The target is a DUF1659 domain-containing protein from Clostridium gasigenes: MAVNSVLVDSAVVVKYKVGVDTKGNDIIKSQRANDLNLLATEETLMDLGDIIGGFISYPISQVTNETVTLLSR

The starting binder is an antibody Fv: VH: QITLKESGPTLVKPTQTLTLTCTVSGFSDIYYGVNWIRQPPGKALEWLGVIFALNFPMYNAAFMSRLTITKDNSKNQVVLTMNNMDPVDTATYYCARMDARGNKHLLDYWGQGTLVTVSS VL: DIQMTQSPSSLSASVGDRVTITCKASQDVSYYVAWYQQKPGKAPKLLIYDASNRYTGVPDRFSGSGYGTDFTFTISSLQPEDIATYFCQQRYGGTITFGQGTKLEIK

Here is the predicted structure of the unmutated complex.
Amino acid sequence: MAVNSVLVDSAVVVKYKVGVDTKGNDIIKSQRANDLNLLATEETLMDLGDIIGGFISYPISQVTNETVTLLSR
Amino acid sequence: QITLKESGPTLVKPTQTLTLTCTVSGFSDIYYGVNWIRQPPGKALEWLGVIFALNFPMYNAAFMSRLTITKDNSKNQVVLTMNNMDPVDTATYYCARMDARGNKHLLDYWGQGTLVTVSS
Amino acid sequence: DIQMTQSPSSLSASVGDRVTITCKASQDVSYYVAWYQQKPGKAPKLLIYDASNRYTGVPDRFSGSGYGTDFTFTISSLQPEDIATYFCQQRYGGTITFGQGTKLEIK
């Protein structure tokens, strides 16, 4: 029996290292943008990460796309 | 024909919340941010923050506790909200485009500015 | 926070003169410095970015140089329309700070 899946929500989280604490652990900051256009490509999300990285002069440690998919029969 | 235009001019009483709208046209690409920058009379420009694509803001730390920059869902508008205004916040407020292509992050197009006066 | 200190604060010169304005950063900002012209009652105009690059449409009498903490802006042959306040701006590390400005007058 076939299962249908429909993407119903998308968000992006950008994380970047801003320094190292006195114990040698990375200090990571993150920001989230919700309710993305469901047609936004993974390339567009990575391009945003690069734009932010260039502005802050810090390496972007990761860009994550979080999605919600509705399953049905 | 890239344009940015701030709402106003605005008179605000101390402690009140300022809301300014920047209406933009001629650019919508992911590579463009919109900044808010102010200039107190006779003083240097002060950068308040920027909002990038996908409603992603970054703020000057000195203002971030009382500052919010958002994009309006009806689009072509960027909104500045600043709480707890004080007479020292009297300034001309500008919105300006940031062109991030090629890692340049240029403040290349500016609105004409709007005067915000904070007084009793 | 990164401070940008300009010299001189004001300056008077004749048409045709070479004008030099300097800007000193309180810490290393690499080449991430821009220069702006602001005429009375108007928004700033971008002239120079990344220390030495002329923005599109900017006359070649305007130039910039520097790296690290010491930056220079030059008008090679002053024109009457160059009456304005000029300021530097840094954009290192996700912050933007402007110099206090140099008011340029024609003698």

The site centers on a helical stretch of the target, where hydrophobic Leu48, Ile51, Ile52 and Phe55 lie alongside Thr44 and Asp47. Strand residues 31 to 33 and loop residues including Leu36, Ser57 and Tyr58 border it. At the start, the heavy chain covers the hydrophobic residues, while light-chain CDR-L3 hydrogen-bonds to target Gly54, Phe55 and Ser57.

Residues are numbered sequentially along each chain, not by an antibody scheme. Each mutant is compared with the parent sequence, the best design up to that point. All structures and outcomes are computational predictions, and none has been tested experimentally.

## Mutant 1: heavy-chain H105F

In CDR-H3, His105 lies against target Gly54 and Phe55 and hydrogen-bonds to the backbone of Ile51 and Phe55. H105F is favored by the calculation and is carried forward. The new ring rests on target Ile51, Gly54 and Phe55. Heavy-chain Met58 also reaches target Ile52, while heavy-chain Ala100 and Asn103 lose packing. Nonpolar coverage of this patch appears to be worth more than the lost hydrogen bonds.

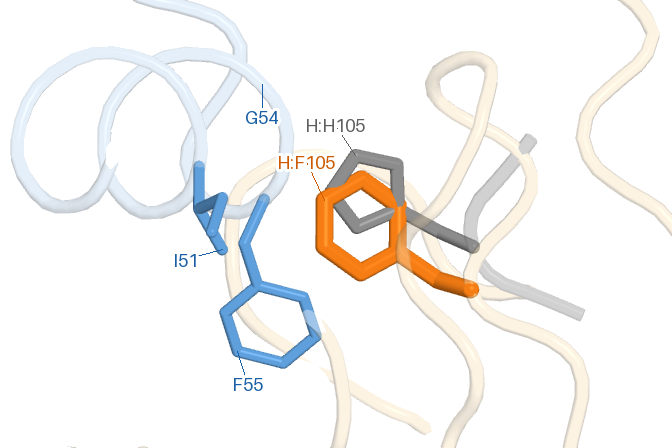
Heavy-chain H105F, with the old side chain in gray, the new one in orange, and target Ile51, Gly54 and Phe55 in blue. Dashes in these pictures mark polar contacts in a single prediction; the discussion ignores those that don't recur across predictions.

## Mutant 2: heavy-chain A53L/R101G, light-chain G93D

Heavy-chain Ala53 (CDR-H2) grazes target Leu48, heavy-chain Arg101 (CDR-H3) has no stable contact, and the backbone of light-chain Gly93 (CDR-L3) hydrogen-bonds to target Ser57. The calculation disfavors the combination, so the parent sequence stays. Neither new heavy-chain residue engages the target, and light-chain Asp93 only brushes target residues 55 to 58, without the hydrogen bond. Heavy-chain Val50, Phe52 and Met58 also lose contacts. These losses may explain the result, but they do not single out one replacement.

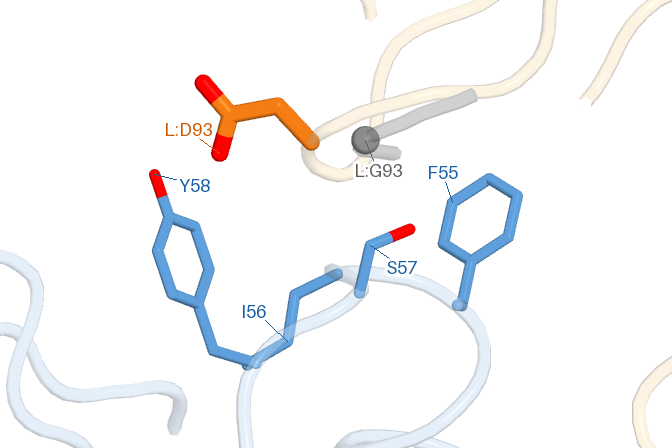
Light-chain G93D beside target Phe55, Ile56, Ser57 and Tyr58.

## Mutant 3: heavy-chain L54E/N103S/F105W

Leu54 in CDR-H2 contacts target Ala40 and Leu48. In CDR-H3, Asn103 skims target Gly54, and Phe105 covers target Ile51, Gly54 and Phe55. This mutant is strongly disfavored and is dropped. No reliable binding arrangement is predicted, so its contacts cannot be read. A charge beside target Leu48 or an oversized ring at heavy-chain 105 could be responsible.

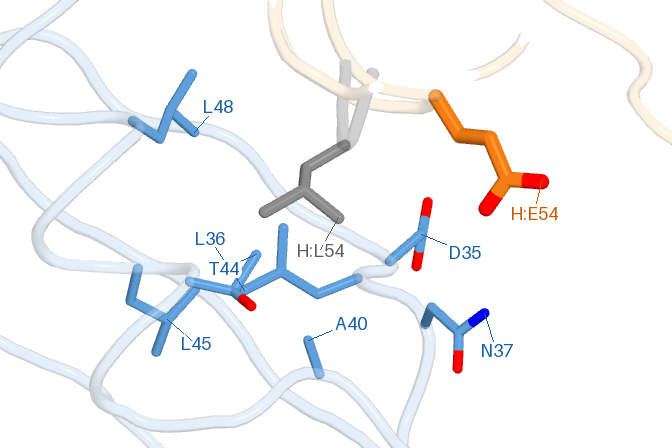
Heavy-chain L54E, overlaid on the parent pose, with target residues including Leu36, Ala40, Thr44 and Leu48.

## Mutant 4: light-chain G93D

Here the only replacement is at Gly93, whose backbone hydrogen-bonds to target Ser57. G93D is disfavored by the calculation and is not kept. Aspartate makes only glancing contact with target Phe55 and Ser57. In this background it seems to give up a hydrogen bond for little in return.

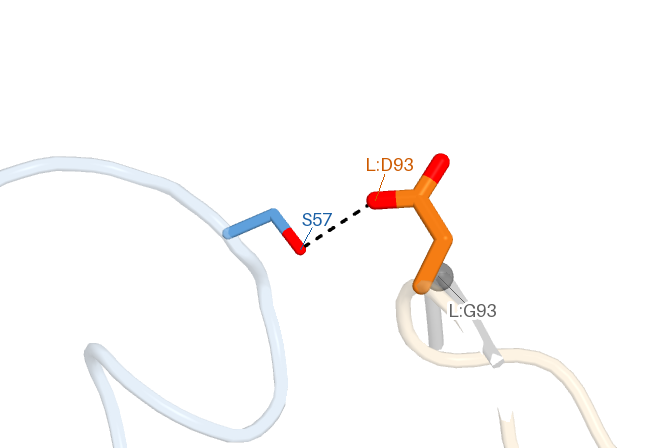
Light-chain G93D near target Ser57, with the parent binder overlaid on the new pose.

## Mutant 5: light-chain I96L

Ile96 in CDR-L3 is one of the side chains surrounding target Phe55. The calculation is indifferent to I96L, and isoleucine is retained. Leucine touches the ring more lightly, which suggests some tolerance for aliphatic shape here.

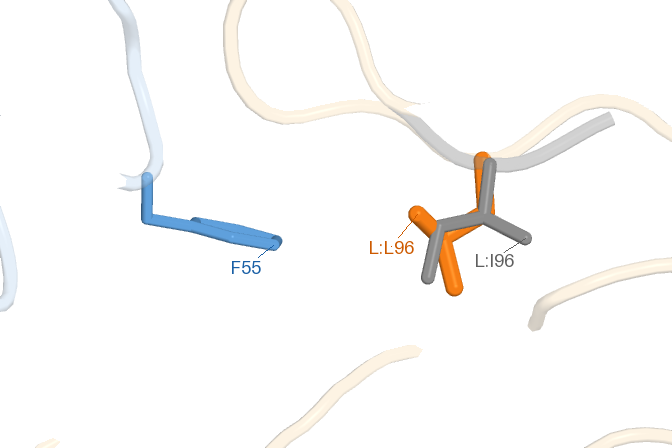
Light-chain I96L next to target Phe55.

## Mutant 6: heavy-chain I30T/A53L, light-chain S30N

Heavy-chain Ile30 (CDR-H1) lies across target Thr44, Asp47, Leu48 and Ile51, whereas heavy-chain Ala53 only just reaches target Leu48. Light-chain Ser30 (CDR-L1) makes no lasting contact. Together the replacements are favored, and all three enter the parent sequence.

Heavy-chain Leu53 now presses against target Leu48, while heavy-chain Thr30 merely grazes target Asp47 and Ile51. Light-chain Asn30 remains unengaged, and heavy-chain Phe52 and Met58 lose their packing with target Ile52. Shifting hydrophobic bulk from CDR-H1 to CDR-H2 may fit the helix better, although this mutant does not separate the contributions.

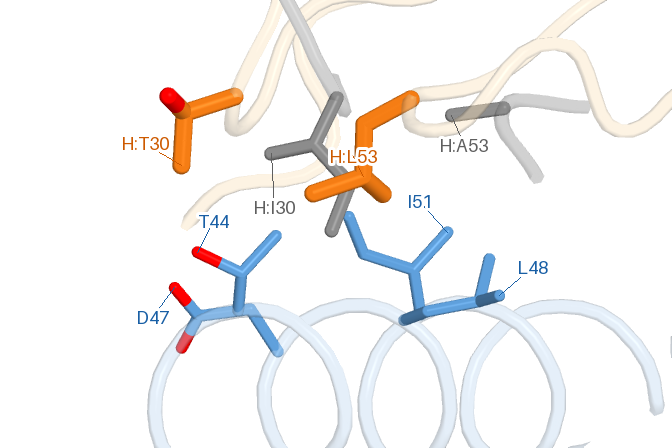
Heavy-chain I30T/A53L with target Thr44, Asp47, Leu48 and Ile51.

## Mutant 7: light-chain G93D

In the current parent sequence, the Gly93 backbone hydrogen-bonds to target Ser57 and also to the backbone of target Ile56. The calculation favors G93D here, and it is adopted. Aspartate keeps the bond to Ile56 and leans on target Tyr58, which light-chain Tyr92 now contacts too. The same replacement is disfavored in mutant 4, so the intervening changes probably seat CDR-L3 where it can accommodate a side chain at this position.

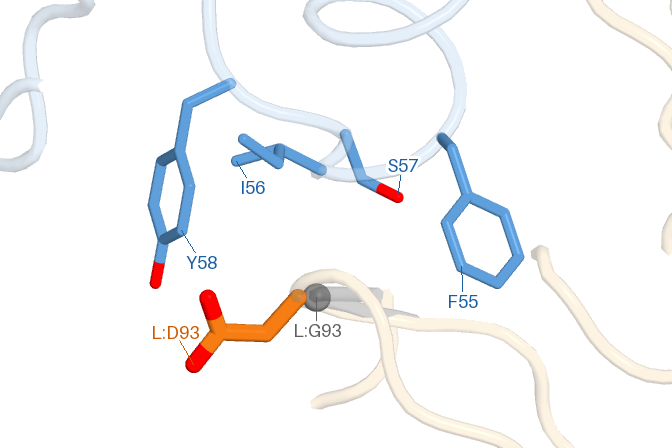
Light-chain G93D with target Phe55, Ile56, Ser57 and Tyr58.

## Mutant 8: heavy-chain L54H

Leu54 in CDR-H2 now sits among target Leu36, Ala40, Thr44 and Leu48. L54H is strongly disfavored, and leucine stays. Of those partners, histidine keeps only Thr44. Heavy-chain Phe52 and Leu53 and light-chain Tyr92 also lose contacts, although heavy-chain Tyr31 gains a hydrogen bond to target Asp47 and packing with Ile51. A flat, polar ring probably fits this largely aliphatic patch poorly.

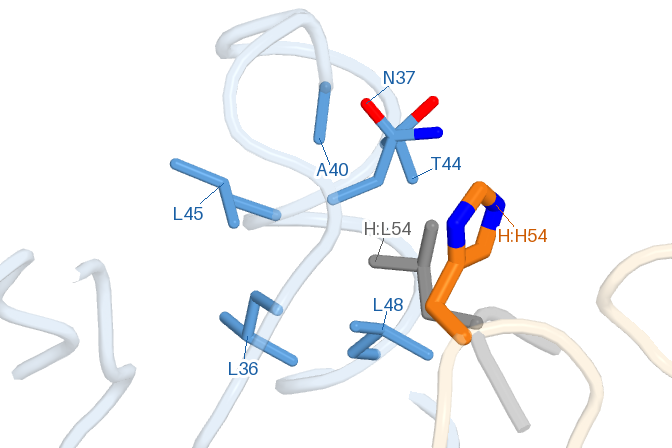
Heavy-chain L54H among target Leu36, Asn37, Ala40, Thr44, Leu45 and Leu48.

## Mutant 9: heavy-chain N103G

Asn103 in CDR-H3 has only marginal contact with target Gly54. The calculation disfavors N103G by a wide margin, leaving the parent sequence unchanged. Glycine has no persistent contact, and heavy-chain Tyr31 again engages target Asp47 and Ile51. The contacts do not explain so large an effect. One possibility is that glycine loosens the loop carrying heavy-chain Phe105.

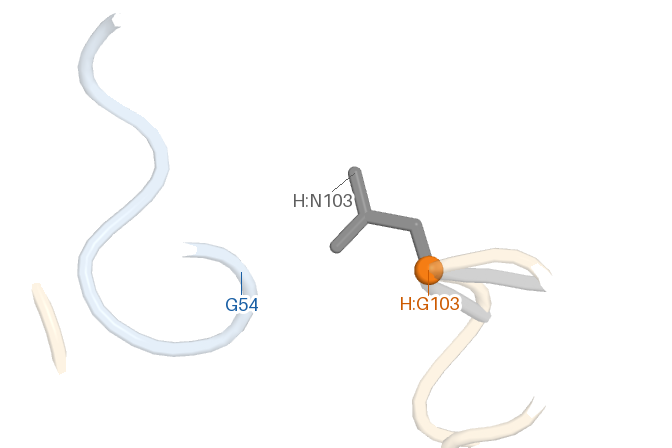
Heavy-chain N103G near target Gly54.

## Mutant 10: heavy-chain F56R

Phe56 in CDR-H2 bridges Ala33 on the target's strand and Leu48 and Ile52 on its helix. F56R is strongly disfavored and is discarded. The calculation cannot place this binder on the target with confidence. A flexible, charged side chain is likely a poor substitute for an aromatic ring on this nonpolar surface.

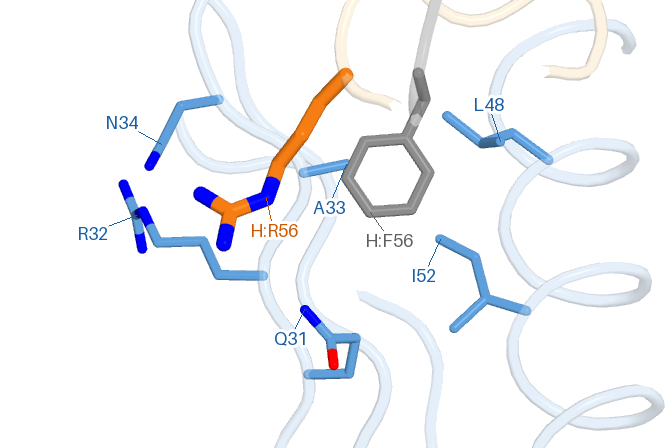
Heavy-chain F56R, overlaid on the parent pose, with target Gln31 to Asn34, Leu48 and Ile52.

## Mutant 11: heavy-chain N103D, light-chain Y92F/D93P

Heavy-chain Asn103 skims target Gly54, and light-chain Tyr92 rests on target Ser57 and Tyr58. Light-chain Asp93 contacts target Tyr58 and shares a backbone hydrogen bond with target Ile56. Strongly disfavored by the calculation, the set is not adopted.

Heavy-chain Asp103 brushes target Asp50 and Gly54, and light-chain Phe92 retains only target Ser57. Light-chain Pro93 still meets target Tyr58 but loses the hydrogen bond. Proline's constrained backbone, which lacks an amide hydrogen, may contribute, as may repulsion between the two aspartates. Neither effect is isolated.

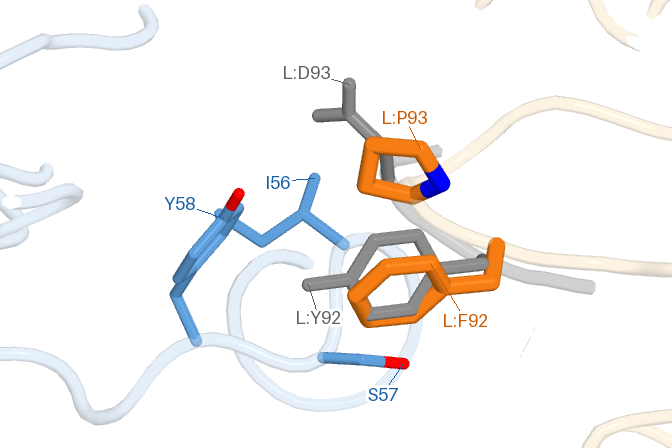
Light-chain Y92F/D93P with target Ile56, Ser57 and Tyr58.

## Mutant 12: heavy-chain N103S

This replacement shortens Asn103, which lightly touches target Gly54. It is neither favored nor disfavored, so asparagine remains. Serine makes the same faint contact. Alongside mutant 9, this suggests that the amide is dispensable but that having a side chain helps shape the loop. It also makes N103S an unlikely main cause of the outcome in mutant 3.

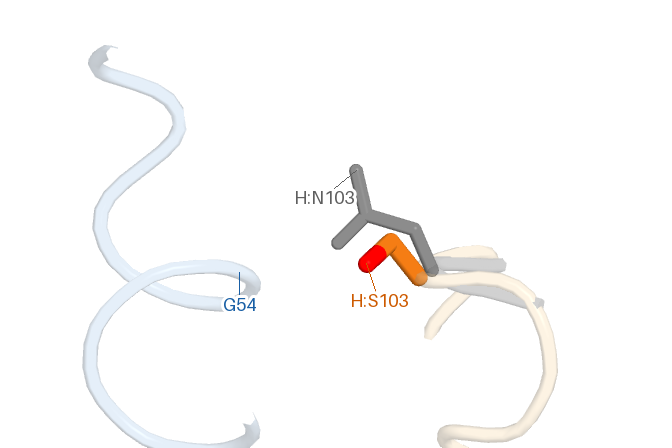
Heavy-chain N103S beside target Gly54.

## Mutant 13: heavy-chain T30I

T30I restores the starting residue in CDR-H1, where threonine grazes target Asp47 and Ile51. The reversal is strongly disfavored by the calculation, and threonine is kept. Isoleucine settles against target Thr44, Asp47 and Ile51, but heavy-chain Phe52, Leu53 and Leu54 lose their packing with target Phe55, Leu48 and Leu36, respectively. In this background, extra bulk at position 30 appears to gain local contact at the expense of CDR-H2.

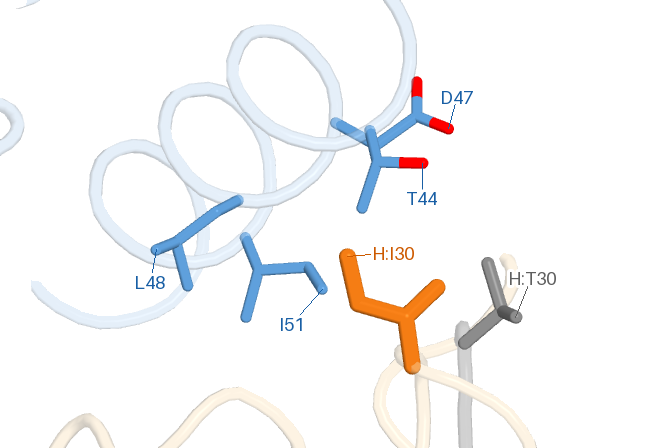
Heavy-chain T30I with target Thr44, Asp47, Leu48 and Ile51.

## Mutant 14: heavy-chain L54R/F56Y/F105Y

Heavy-chain Leu54 and Phe56 cover target Leu48 and its surroundings, including Ala33, Leu36 and Ile52, while heavy-chain Phe105 covers target Ile51, Gly54 and Phe55. The calculation strongly disfavors the combination, and the parent sequence stands. No dependable pose emerges. Each replacement brings a charge or a hydroxyl to a nonpolar contact, a plausible cost that cannot be divided among them.

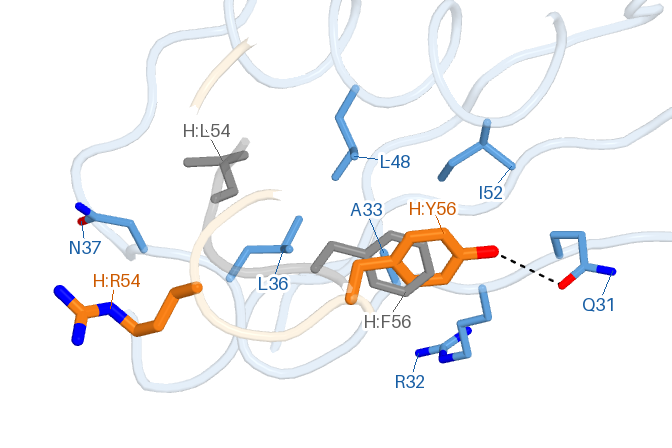
Heavy-chain L54R/F56Y with target residues including Ala33, Leu36, Leu48 and Ile52.

## Mutant 15: light-chain Y92S

Tyr92 in CDR-L3 lies against target Ser57 and Tyr58. Y92S comes out about level with the parent sequence and is not carried forward. Serine hydrogen-bonds to target Ser57, which may offset the lost ring packing.

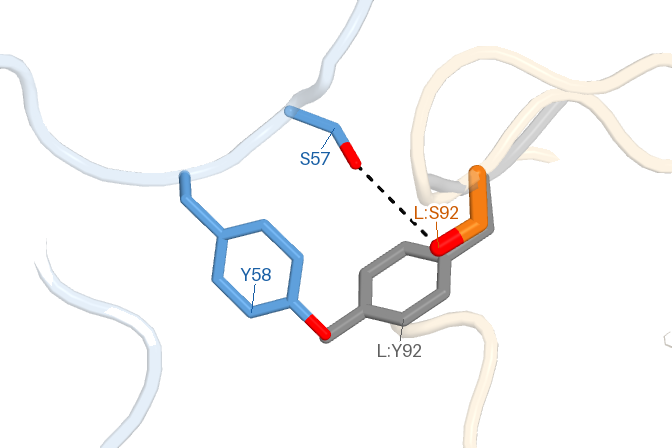
Light-chain Y92S next to target Ser57 and Tyr58.

## The final design and the target's preferences

The best design overall is mutant 7, which carries heavy-chain I30T/A53L/H105F and light-chain S30N/G93D. It is strongly favored over the starting binder, and its interface is predicted with confidence.

Its sequence is: VH: QITLKESGPTLVKPTQTLTLTCTVSGFSDTYYGVNWIRQPPGKALEWLGVIFLLNFPMYNAAFMSRLTITKDNSKNQVVLTMNNMDPVDTATYYCARMDARGNKFLLDYWGQGTLVTVSS VL: DIQMTQSPSSLSASVGDRVTITCKASQDVNYYVAWYQQKPGKAPKLLIYDASNRYTGVPDRFSGSGYGTDFTFTISSLQPEDIATYFCQQRYDGTITFGQGTKLEIK

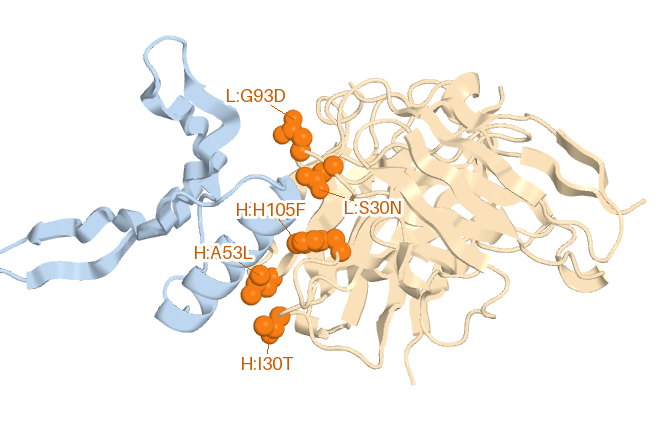
The whole final complex, with the target in pale blue, the binder in pale orange, and side chains that differ from the start as orange spheres.

The predictions favor a nonpolar surface over the target's helix. In the heavy chain, this means leucines at 53 and 54 against target Leu48, phenylalanine at 56 between strand and helix, and phenylalanine at 105 over target Ile51, Gly54 and Phe55. Heavy-chain Trp47, Val50, Phe52, Met58 and Met98 and light-chain Ile96 complete the enclosure of target Phe55. With this CDR-H2, threonine is preferred to isoleucine at heavy-chain 30, and either asparagine or serine serves at heavy-chain 103.

At the end of the helix, the favored design uses light-chain Arg91, Asp93 and Gly94 to hydrogen-bond to the backbone of target residues 54 to 56. Aspartate at light-chain 93 is favored only in the background where it holds the bond to target Ile56, while light-chain 92 accepts tyrosine or serine.

The predictions argue against polar or charged residues at heavy-chain 54 and 56 and against glycine at heavy-chain 103. Tryptophan or tyrosine at heavy-chain 105, aspartate at heavy-chain 103 and proline at light-chain 93 appear only in disfavored combinations, so the case against each is less certain.